Notebook: nanobody design against an Enterobacterales alpha/beta hydrolase

The target is an alpha/beta hydrolase from Enterobacterales, a member of a large family of enzymes that share a common fold. The sequence used here may be only one domain of the full protein.

Target sequence: MTTTFIIVPGYTNSGPEHWQSFLERKYANVIRVIQDNWDSPNHHLWVKRLNETIENTIGDIILIGHSCGAVTVAQWAACSENRRVKAAILVAPADVDSELALDELHQQRPLSTEKLSIPSLLICSDNDEHLSYTRAHELASKWGSEIIVIEGGGHLHTAAGYGEWLEGENLIINFTGQQFIKDEM

The binder is a nanobody of 125 residues, and its residues are numbered sequentially along the chain shown.

Starting nanobody: QVQLVESGGGSVQAGGSLRLSCAASGSISSIRTVGWFRQAPGKEREGVAALTSFLGATYYANSVKGRFTVSLDNAKNTVYLQMNSLKPEDTALYYCAALTYIIIGGLNPNLYDYWGQGTQVTVSA

The predicted pose of the binder on its target:
Amino acid sequence: MTTTFIIVPGYTNSGPEHWQSFLERKYANVIRVIQDNWDSPNHHLWVKRLNETIENTIGDIILIGHSCGAVTVAQWAACSENRRVKAAILVAPADVDSELALDELHQQRPLSTEKLSIPSLLICSDNDEHLSYTRAHELASKWGSEIIVIEGGGHLHTAAGYGEWLEGENLIINFTGQQFIKDEM
Amino acid sequence: QVQLVESGGGSVQAGGSLRLSCAASGSISSIRTVGWFRQAPGKEREGVAALTSFLGATYYANSVKGRFTVSLDNAKNTVYLQMNSLKPEDTALYYCAALTYIIIGGLNPNLYDYWGQGTQVTVSA
């Protein structure tokens, strides 16, 4: 029985050159949460769709969120229990509570600061415009997450150079002990 | 609390070699990343090399790649910086520094919490 990795994209979805999209294409055991409106990260609607995706997935689950998707994962974990979800990878969570956050992100407030009920890894950078270094450490502490800082990673998205992100695959494998299953091309 | 003590500095002619040591004590089990930094007179402190506990990954500044090697001796709780083919431009006060979390890269001195006192390296032409 294989573990399923569920990627959880952020605001505006993850385009075809995003590392999450590379994971989805490369690996048979990776699926994506599909939101009704990628331009409207509504707190309750996004958590609800994540929960539905989890309930419709068989076997053990690892969640991999990016930006506003990482916020959704943290919000889900704070108020839900599902024994099949074994860990969460939270990549560059967007600080939706920040005064600098885009107006569209305000509907995702408040950022959860509850300890997560599952093991978690926060991967961030030292120069993310959407998540300060200090705030990343604060969130990791409150969530009970391990933290890894990528020097110069920006927002860890396509424009920052994060397409096929082999180092990220290794970070996820090392933290979770779970393997991606190659999709033959 | 983590304490770091550098040793192994000294004077050497260009082309020579030195090995610096960074001995850690205190709460050493919490250390996840060790970096080597240097500061020449009138210059800002710059990253030289780093070693992190993620798969024993190492990182090097472009100016020292192929000449310097960072390594760990777990039995002695000591990180080494092997410096070969030394140049006068390598003359600086060398520091080791540590963190209790993993950094990918690890050459930005502003990210480090624990610092040694430094050891002088002087390379004559």

The site on the target combines three kinds of surface. A strand supplies I147, I148, V149 and I150, a greasy stretch with a backbone that can hydrogen-bond. Helices supply Y133, H137, E167, N170, L171 and N174. Loops add two acidic residues, D126 and E151.

The starting nanobody meets this site mostly through CDR3. Binder residues I102 and I104 pair backbone to backbone with the target strand, while their side chains lie against I148, and I104 also reaches I150. Y101 sits over Y133, H137, I147 and V149. L107 and N108 hydrogen-bond to E151 through their backbones, and L111 rests on D126 and Y133. From CDR2, F54 covers L171 and N174.

Structures and outcomes in this notebook are all computed; none has been measured. Each round makes one mutation in the reference, meaning the best design so far.

Round 1. The mutation is I104F, in CDR3. The I104F variant's engagement with the target likely fades, and by a large margin, so the reference stays as it is. In the reference, I104 packs against I148 and I150 and shares backbone hydrogen bonds with V149 and E151. With phenylalanine, the model finds no placement it trusts, so there are no new contacts to read. Phenylalanine is just as greasy but bulkier, so the likely problem is size: the space beside the strand may not admit an aromatic ring.

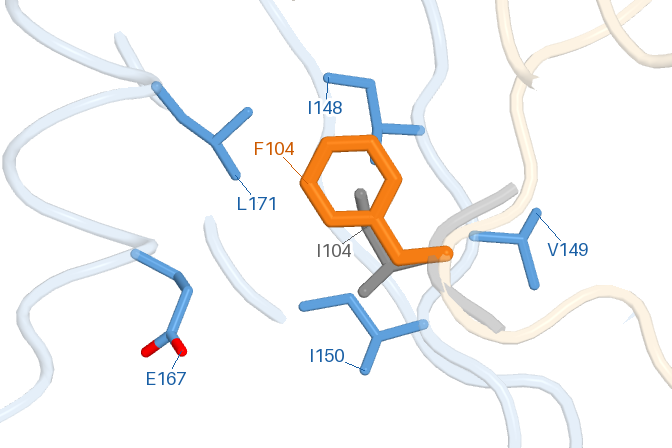
Close-up of I104F, old side chain gray and new one orange, with target residues I148, V149, I150, E167 and L171 in blue. Only one of the repeated predictions is pictured each time, with dashes for its possible hydrogen bonds; the text goes by what most predictions agree on, which may be fewer bonds.

Round 2. The same CDR3 position now takes asparagine, I104N. As long as I104N is included, the binder is predicted to underperform the reference by a wide margin, and the mutation is dropped. The residue it replaces is the same isoleucine, set against I148 and I150. Again the model offers no reliable pose. Asparagine is polar, and a polar side chain is probably a poor companion for two target isoleucines.

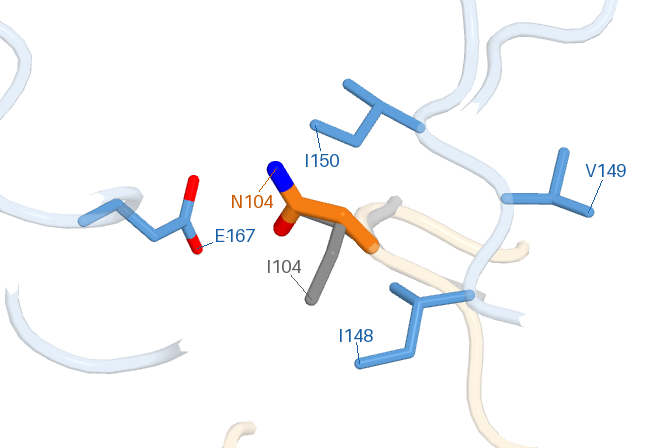
Close-up of I104N, with the variant laid onto the earlier design's pose, near target residues I148, V149, I150 and E167.

Round 3. The mutation is G106S, further along CDR3. Computed for G106S: much weaker binding to the target, so the reference is unchanged. G106 makes only marginal contact with the target's E151, yet replacing it leaves the model without a dependable pose. Serine is small, but glycine has no side chain at all. The inference is that this stretch of the loop, close to E151, has little room for even a modest addition.

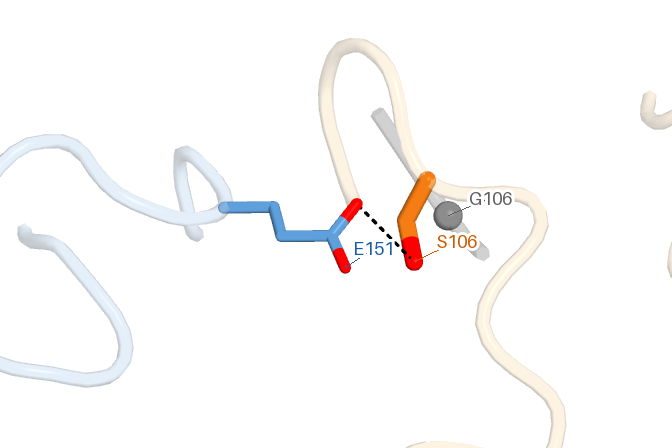
Close-up of G106S, with target residue E151.

Round 4. The mutation is I102S, in CDR3. Predicted affinity after I102S stands far below that of the reference, which is kept. I102 packs against I148 and shares a backbone hydrogen bond with V149. No trustworthy pose emerges for the serine version. Serine is smaller and polar, so the greasy contact with I148 is probably lost, and the strand pairing may depend on that contact to hold it in place.

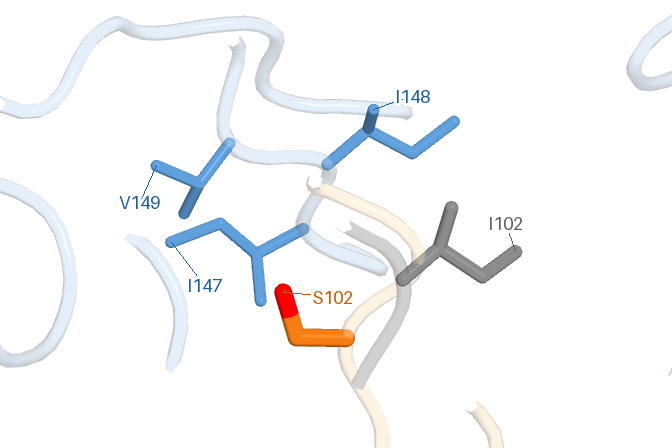
Close-up of I102S, with the variant laid onto the earlier design's pose, near target residues I147, I148 and V149.

Round 5. The mutation is Y101V, in CDR3. With Y101V, this binder is predicted to grip the target better, and the valine is carried forward into a new reference. Y101 had a hydrogen bond to Y133 and packed on Y133, H137, I147 and V149. V101 keeps only the packing on I147, while the neighboring binder residue I103 now reaches V149. On paper this is a loss of contacts, so the count alone does not explain the gain. One possible reason is that a compact, greasy side chain suits the strand surface better than a large ring carrying a polar group.

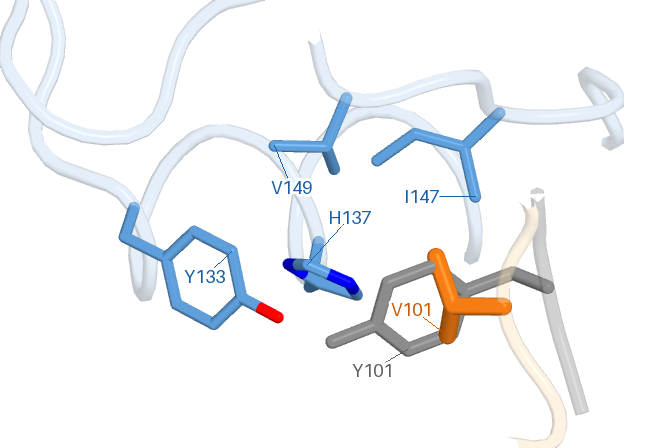
Close-up of Y101V, with target residues Y133, H137, I147 and V149.

Round 6. The mutation is Y59N, in CDR2. The Y59N variant's engagement with the target likely remains steady, and the reference stays without it. Y59 sits at the edge of the interface, where it makes only slight contact with the target's E167. N59 makes no lasting contact. Since so little was there to lose, a near-even result is unsurprising.

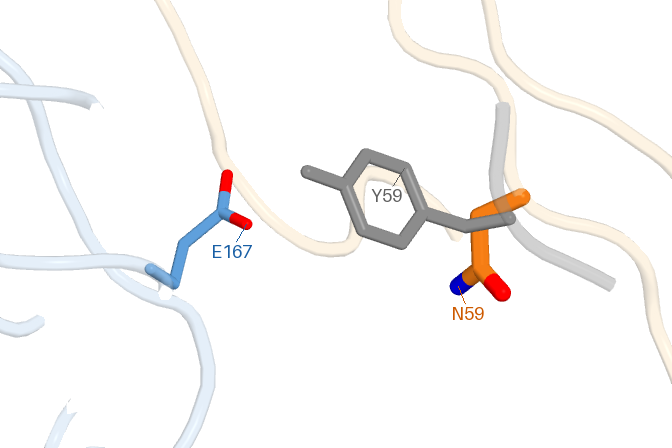
Close-up of Y59N, with target residue E167.

Round 7. The mutation is N108Y, in CDR3. As long as N108Y is included, the binder is predicted to track the reference closely, so N108 is retained. In the current reference, N108 hydrogen-bonds to D126, packs on E151 and holds E151 through a backbone hydrogen bond. Y108 gives up the bond to D126 but packs on both D126 and E151, and the backbone bond survives. The larger aromatic surface may roughly repay the lost polar contact.

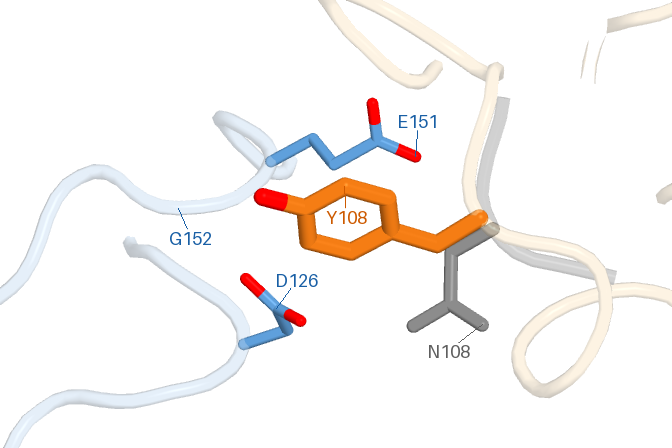
Close-up of N108Y, with target residues D126, E151 and G152.

Round 8. The mutation is I104Y, a third substitution at this CDR3 position. Computed for I104Y: far weaker binding to the target, and the reference is left alone. The isoleucine's packing on I148 and I150, and its backbone bonds to V149 and E151, have no confident replacement in the model. Tyrosine is both larger than isoleucine and more polar. Taken with the phenylalanine and asparagine results, this suggests that the position needs a side chain that is greasy and also not too bulky.

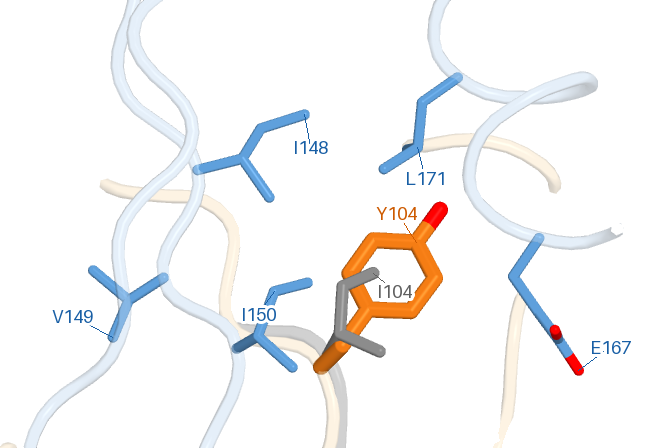
Close-up of I104Y, with target residues I148, V149, I150, E167 and L171.

Round 9. The mutation is G105P, in CDR3. Affinity after G105P stands level with that of the reference, by prediction, and the glycine stays. G105 lies close to E151 with hardly any contact, whereas P105 packs on it. Elsewhere, N108 loses its hydrogen bond to D126 and L111 no longer packs on Y133. The new contact and the lost ones may simply offset each other.

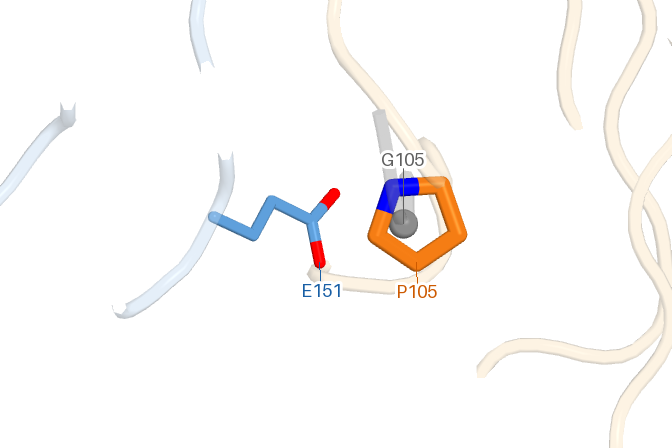
Close-up of G105P, with target residue E151.

Round 10. The mutation is A57S, in CDR2. With A57S, this binder is predicted to grip the target about the same, and the reference keeps its alanine. Neither A57 nor S57 holds a steady contact with the target. The swap adds one small polar group away from the interface, which fits an outcome that hardly moves.

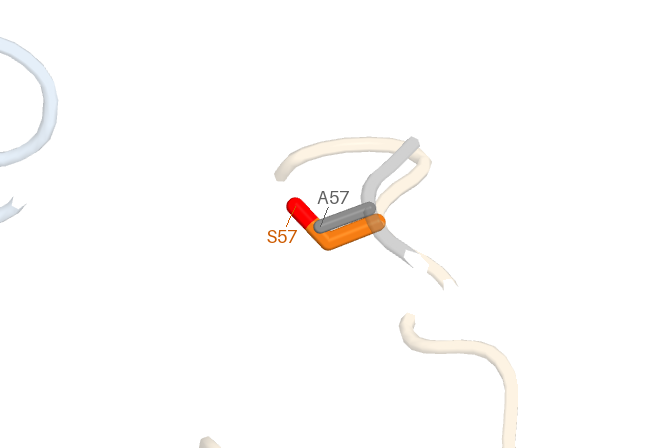
Close-up of A57S, where no target residue is close enough to be drawn.

Round 11. The mutation is T100P, in CDR3 just before V101. The T100P variant's engagement with the target likely intensifies, and the proline joins the reference. Neither T100 nor P100 steadily touches the target, so the contacts do not explain the gain. Proline is more rigid than threonine, and it may help hold the loop in a shape that suits binding, though nothing in the contacts confirms this.

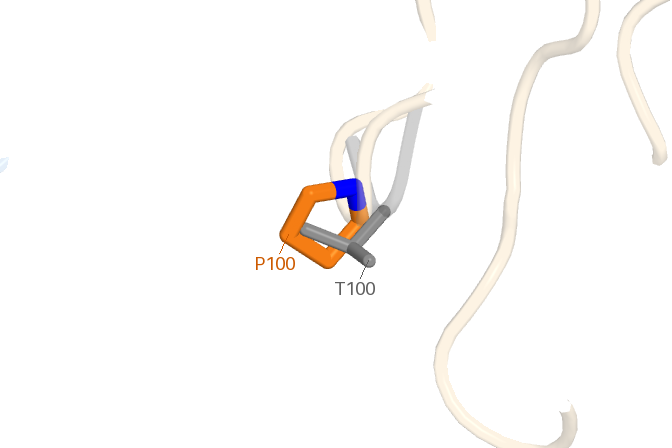
Close-up of T100P, where no target residue is close enough to be drawn.

Round 12. The mutation is L55G, in CDR2 beside F54. As long as L55G is included, the binder is predicted to underperform the reference, plainly though not drastically, and L55 is kept. L55 makes slight contact with the target's N174, and G55 makes none that lasts. V101 gains packing on H137, but that does not appear to compensate. Removing the whole side chain strips greasy surface from the edge of the site, which may account for the drop.

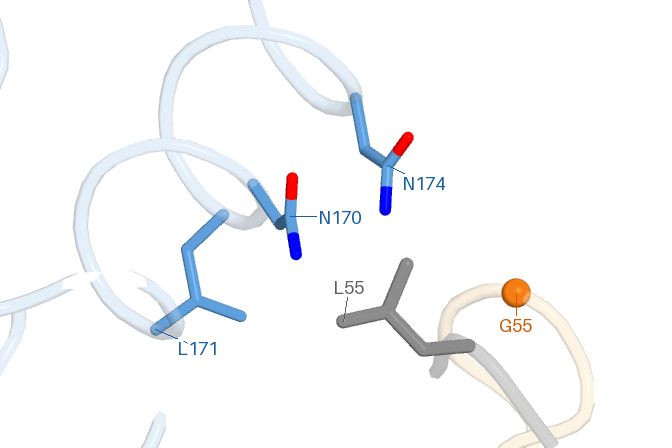
Close-up of L55G, with target residues N170, L171 and N174.

Round 13. The mutation is L107W, in CDR3. Computed for L107W: much weaker binding to the target, so the leucine remains. L107 holds E151 through a backbone hydrogen bond, and the tryptophan version has no pose the model trusts. A backbone bond does not use the side chain directly, so the likely trouble is bulk: tryptophan may not fit without disturbing the loop.

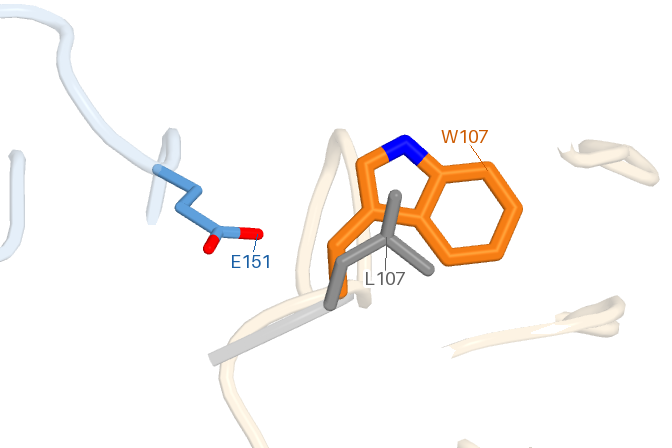
Close-up of L107W, with target residue E151.

Round 14. The mutation is L99T, near the start of CDR3. Predicted affinity after L99T stands above that of the reference, and threonine is carried forward. L99 only grazes the target's Y133, and T99 has no steady contact. I103 also gives up its packing on V149. With contacts lost and none gained, the interface offers no explanation. Threonine is smaller and more polar, which may suit a position that hardly meets the target, but that is a tentative reading.

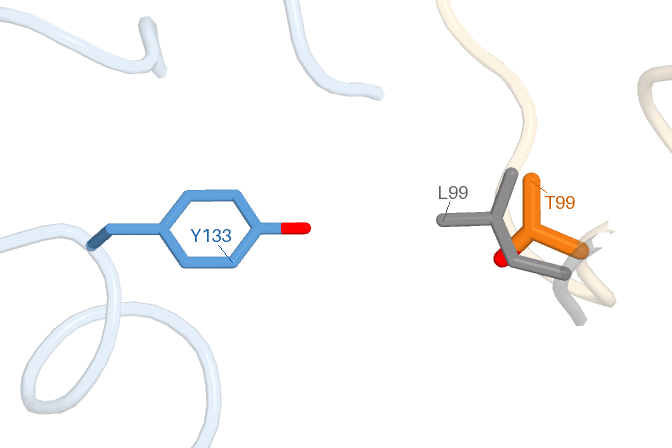
Close-up of L99T, with target residue Y133.

Round 15. The mutation is G106W, in CDR3. With G106W, this binder is predicted to grip the target far worse, and G106 stays. In the current reference, G106 hydrogen-bonds to E151 through its backbone. No reliable pose is found with tryptophan. Serine failed here in the model too, so the shared feature is probably the added side chain itself, whether small or large.

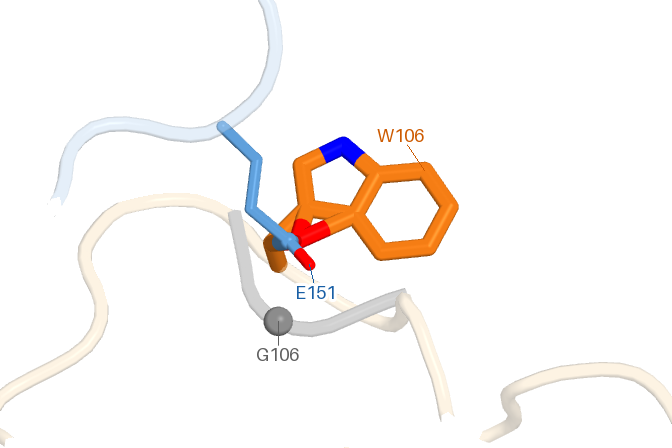
Close-up of G106W, with target residue E151.

Round 16. The mutation is Y59F, in CDR2. The Y59F variant's engagement with the target likely remains steady, and the reference keeps its tyrosine. Y59 has only a slight contact with E167, and F59 has no lasting one. Asparagine gave the same level result, so this edge position seems to have little influence whether its side chain is polar or aromatic.

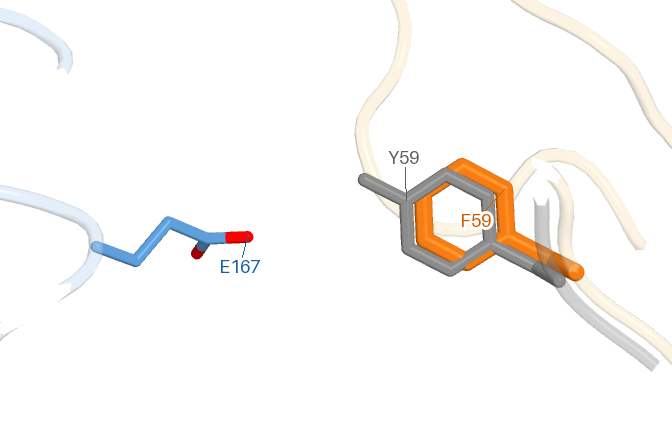
Close-up of Y59F, with target residue E167.

The best design is therefore the reference set in round 14, which carries Y101V, T100P and L99T. It is predicted to bind far better than the starting nanobody, and the model is moderately confident in its interface.

Final nanobody: QVQLVESGGGSVQAGGSLRLSCAASGSISSIRTVGWFRQAPGKEREGVAALTSFLGATYYANSVKGRFTVSLDNAKNTVYLQMNSLKPEDTALYYCAATPVIIIGGLNPNLYDYWGQGTQVTVSA

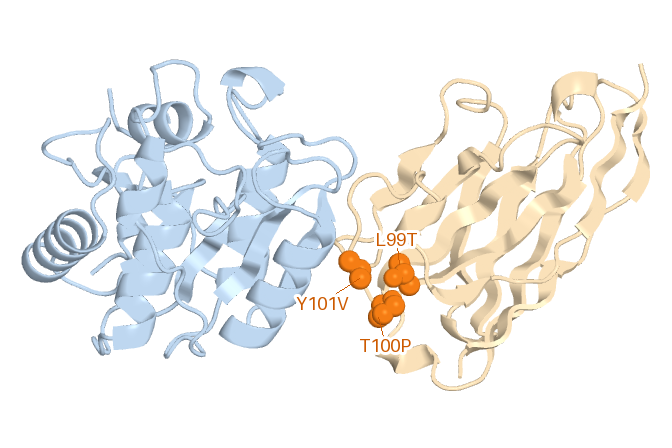
The whole final complex, target in pale blue and binder in pale orange, with the side chains that differ from the start shown as orange spheres.

What this target wants from a binder, as far as the predictions go, is a CDR3 that pairs with its strand and fits closely around E151. I102 and I104 carry that pairing. The predictions favor greasy, medium-sized side chains at both: serine fails at 102, and asparagine, phenylalanine and tyrosine all fail at 104. Position 101 favors compact valine over tyrosine, even at the cost of contacts.

Around E151, the predictions favor keeping G106 bare and L107 no bulkier than leucine. Their neighbors are more forgiving, since proline is tolerated at 105 and tyrosine at 108. In the final model, N108 also bonds to D126, and L111 packs on D126 and Y133. In CDR2, F54 covers L171 and N174, and L55 is better kept than cut back to glycine. F54 and L111 were never varied, so their importance is inferred from contacts alone.

Proline at 100 and threonine at 99 are favored for reasons the contacts do not show, while positions 57 and 59 hardly matter for the changes tried. The main things to avoid are polar or oversized side chains against the strand, and any added side chain at 106.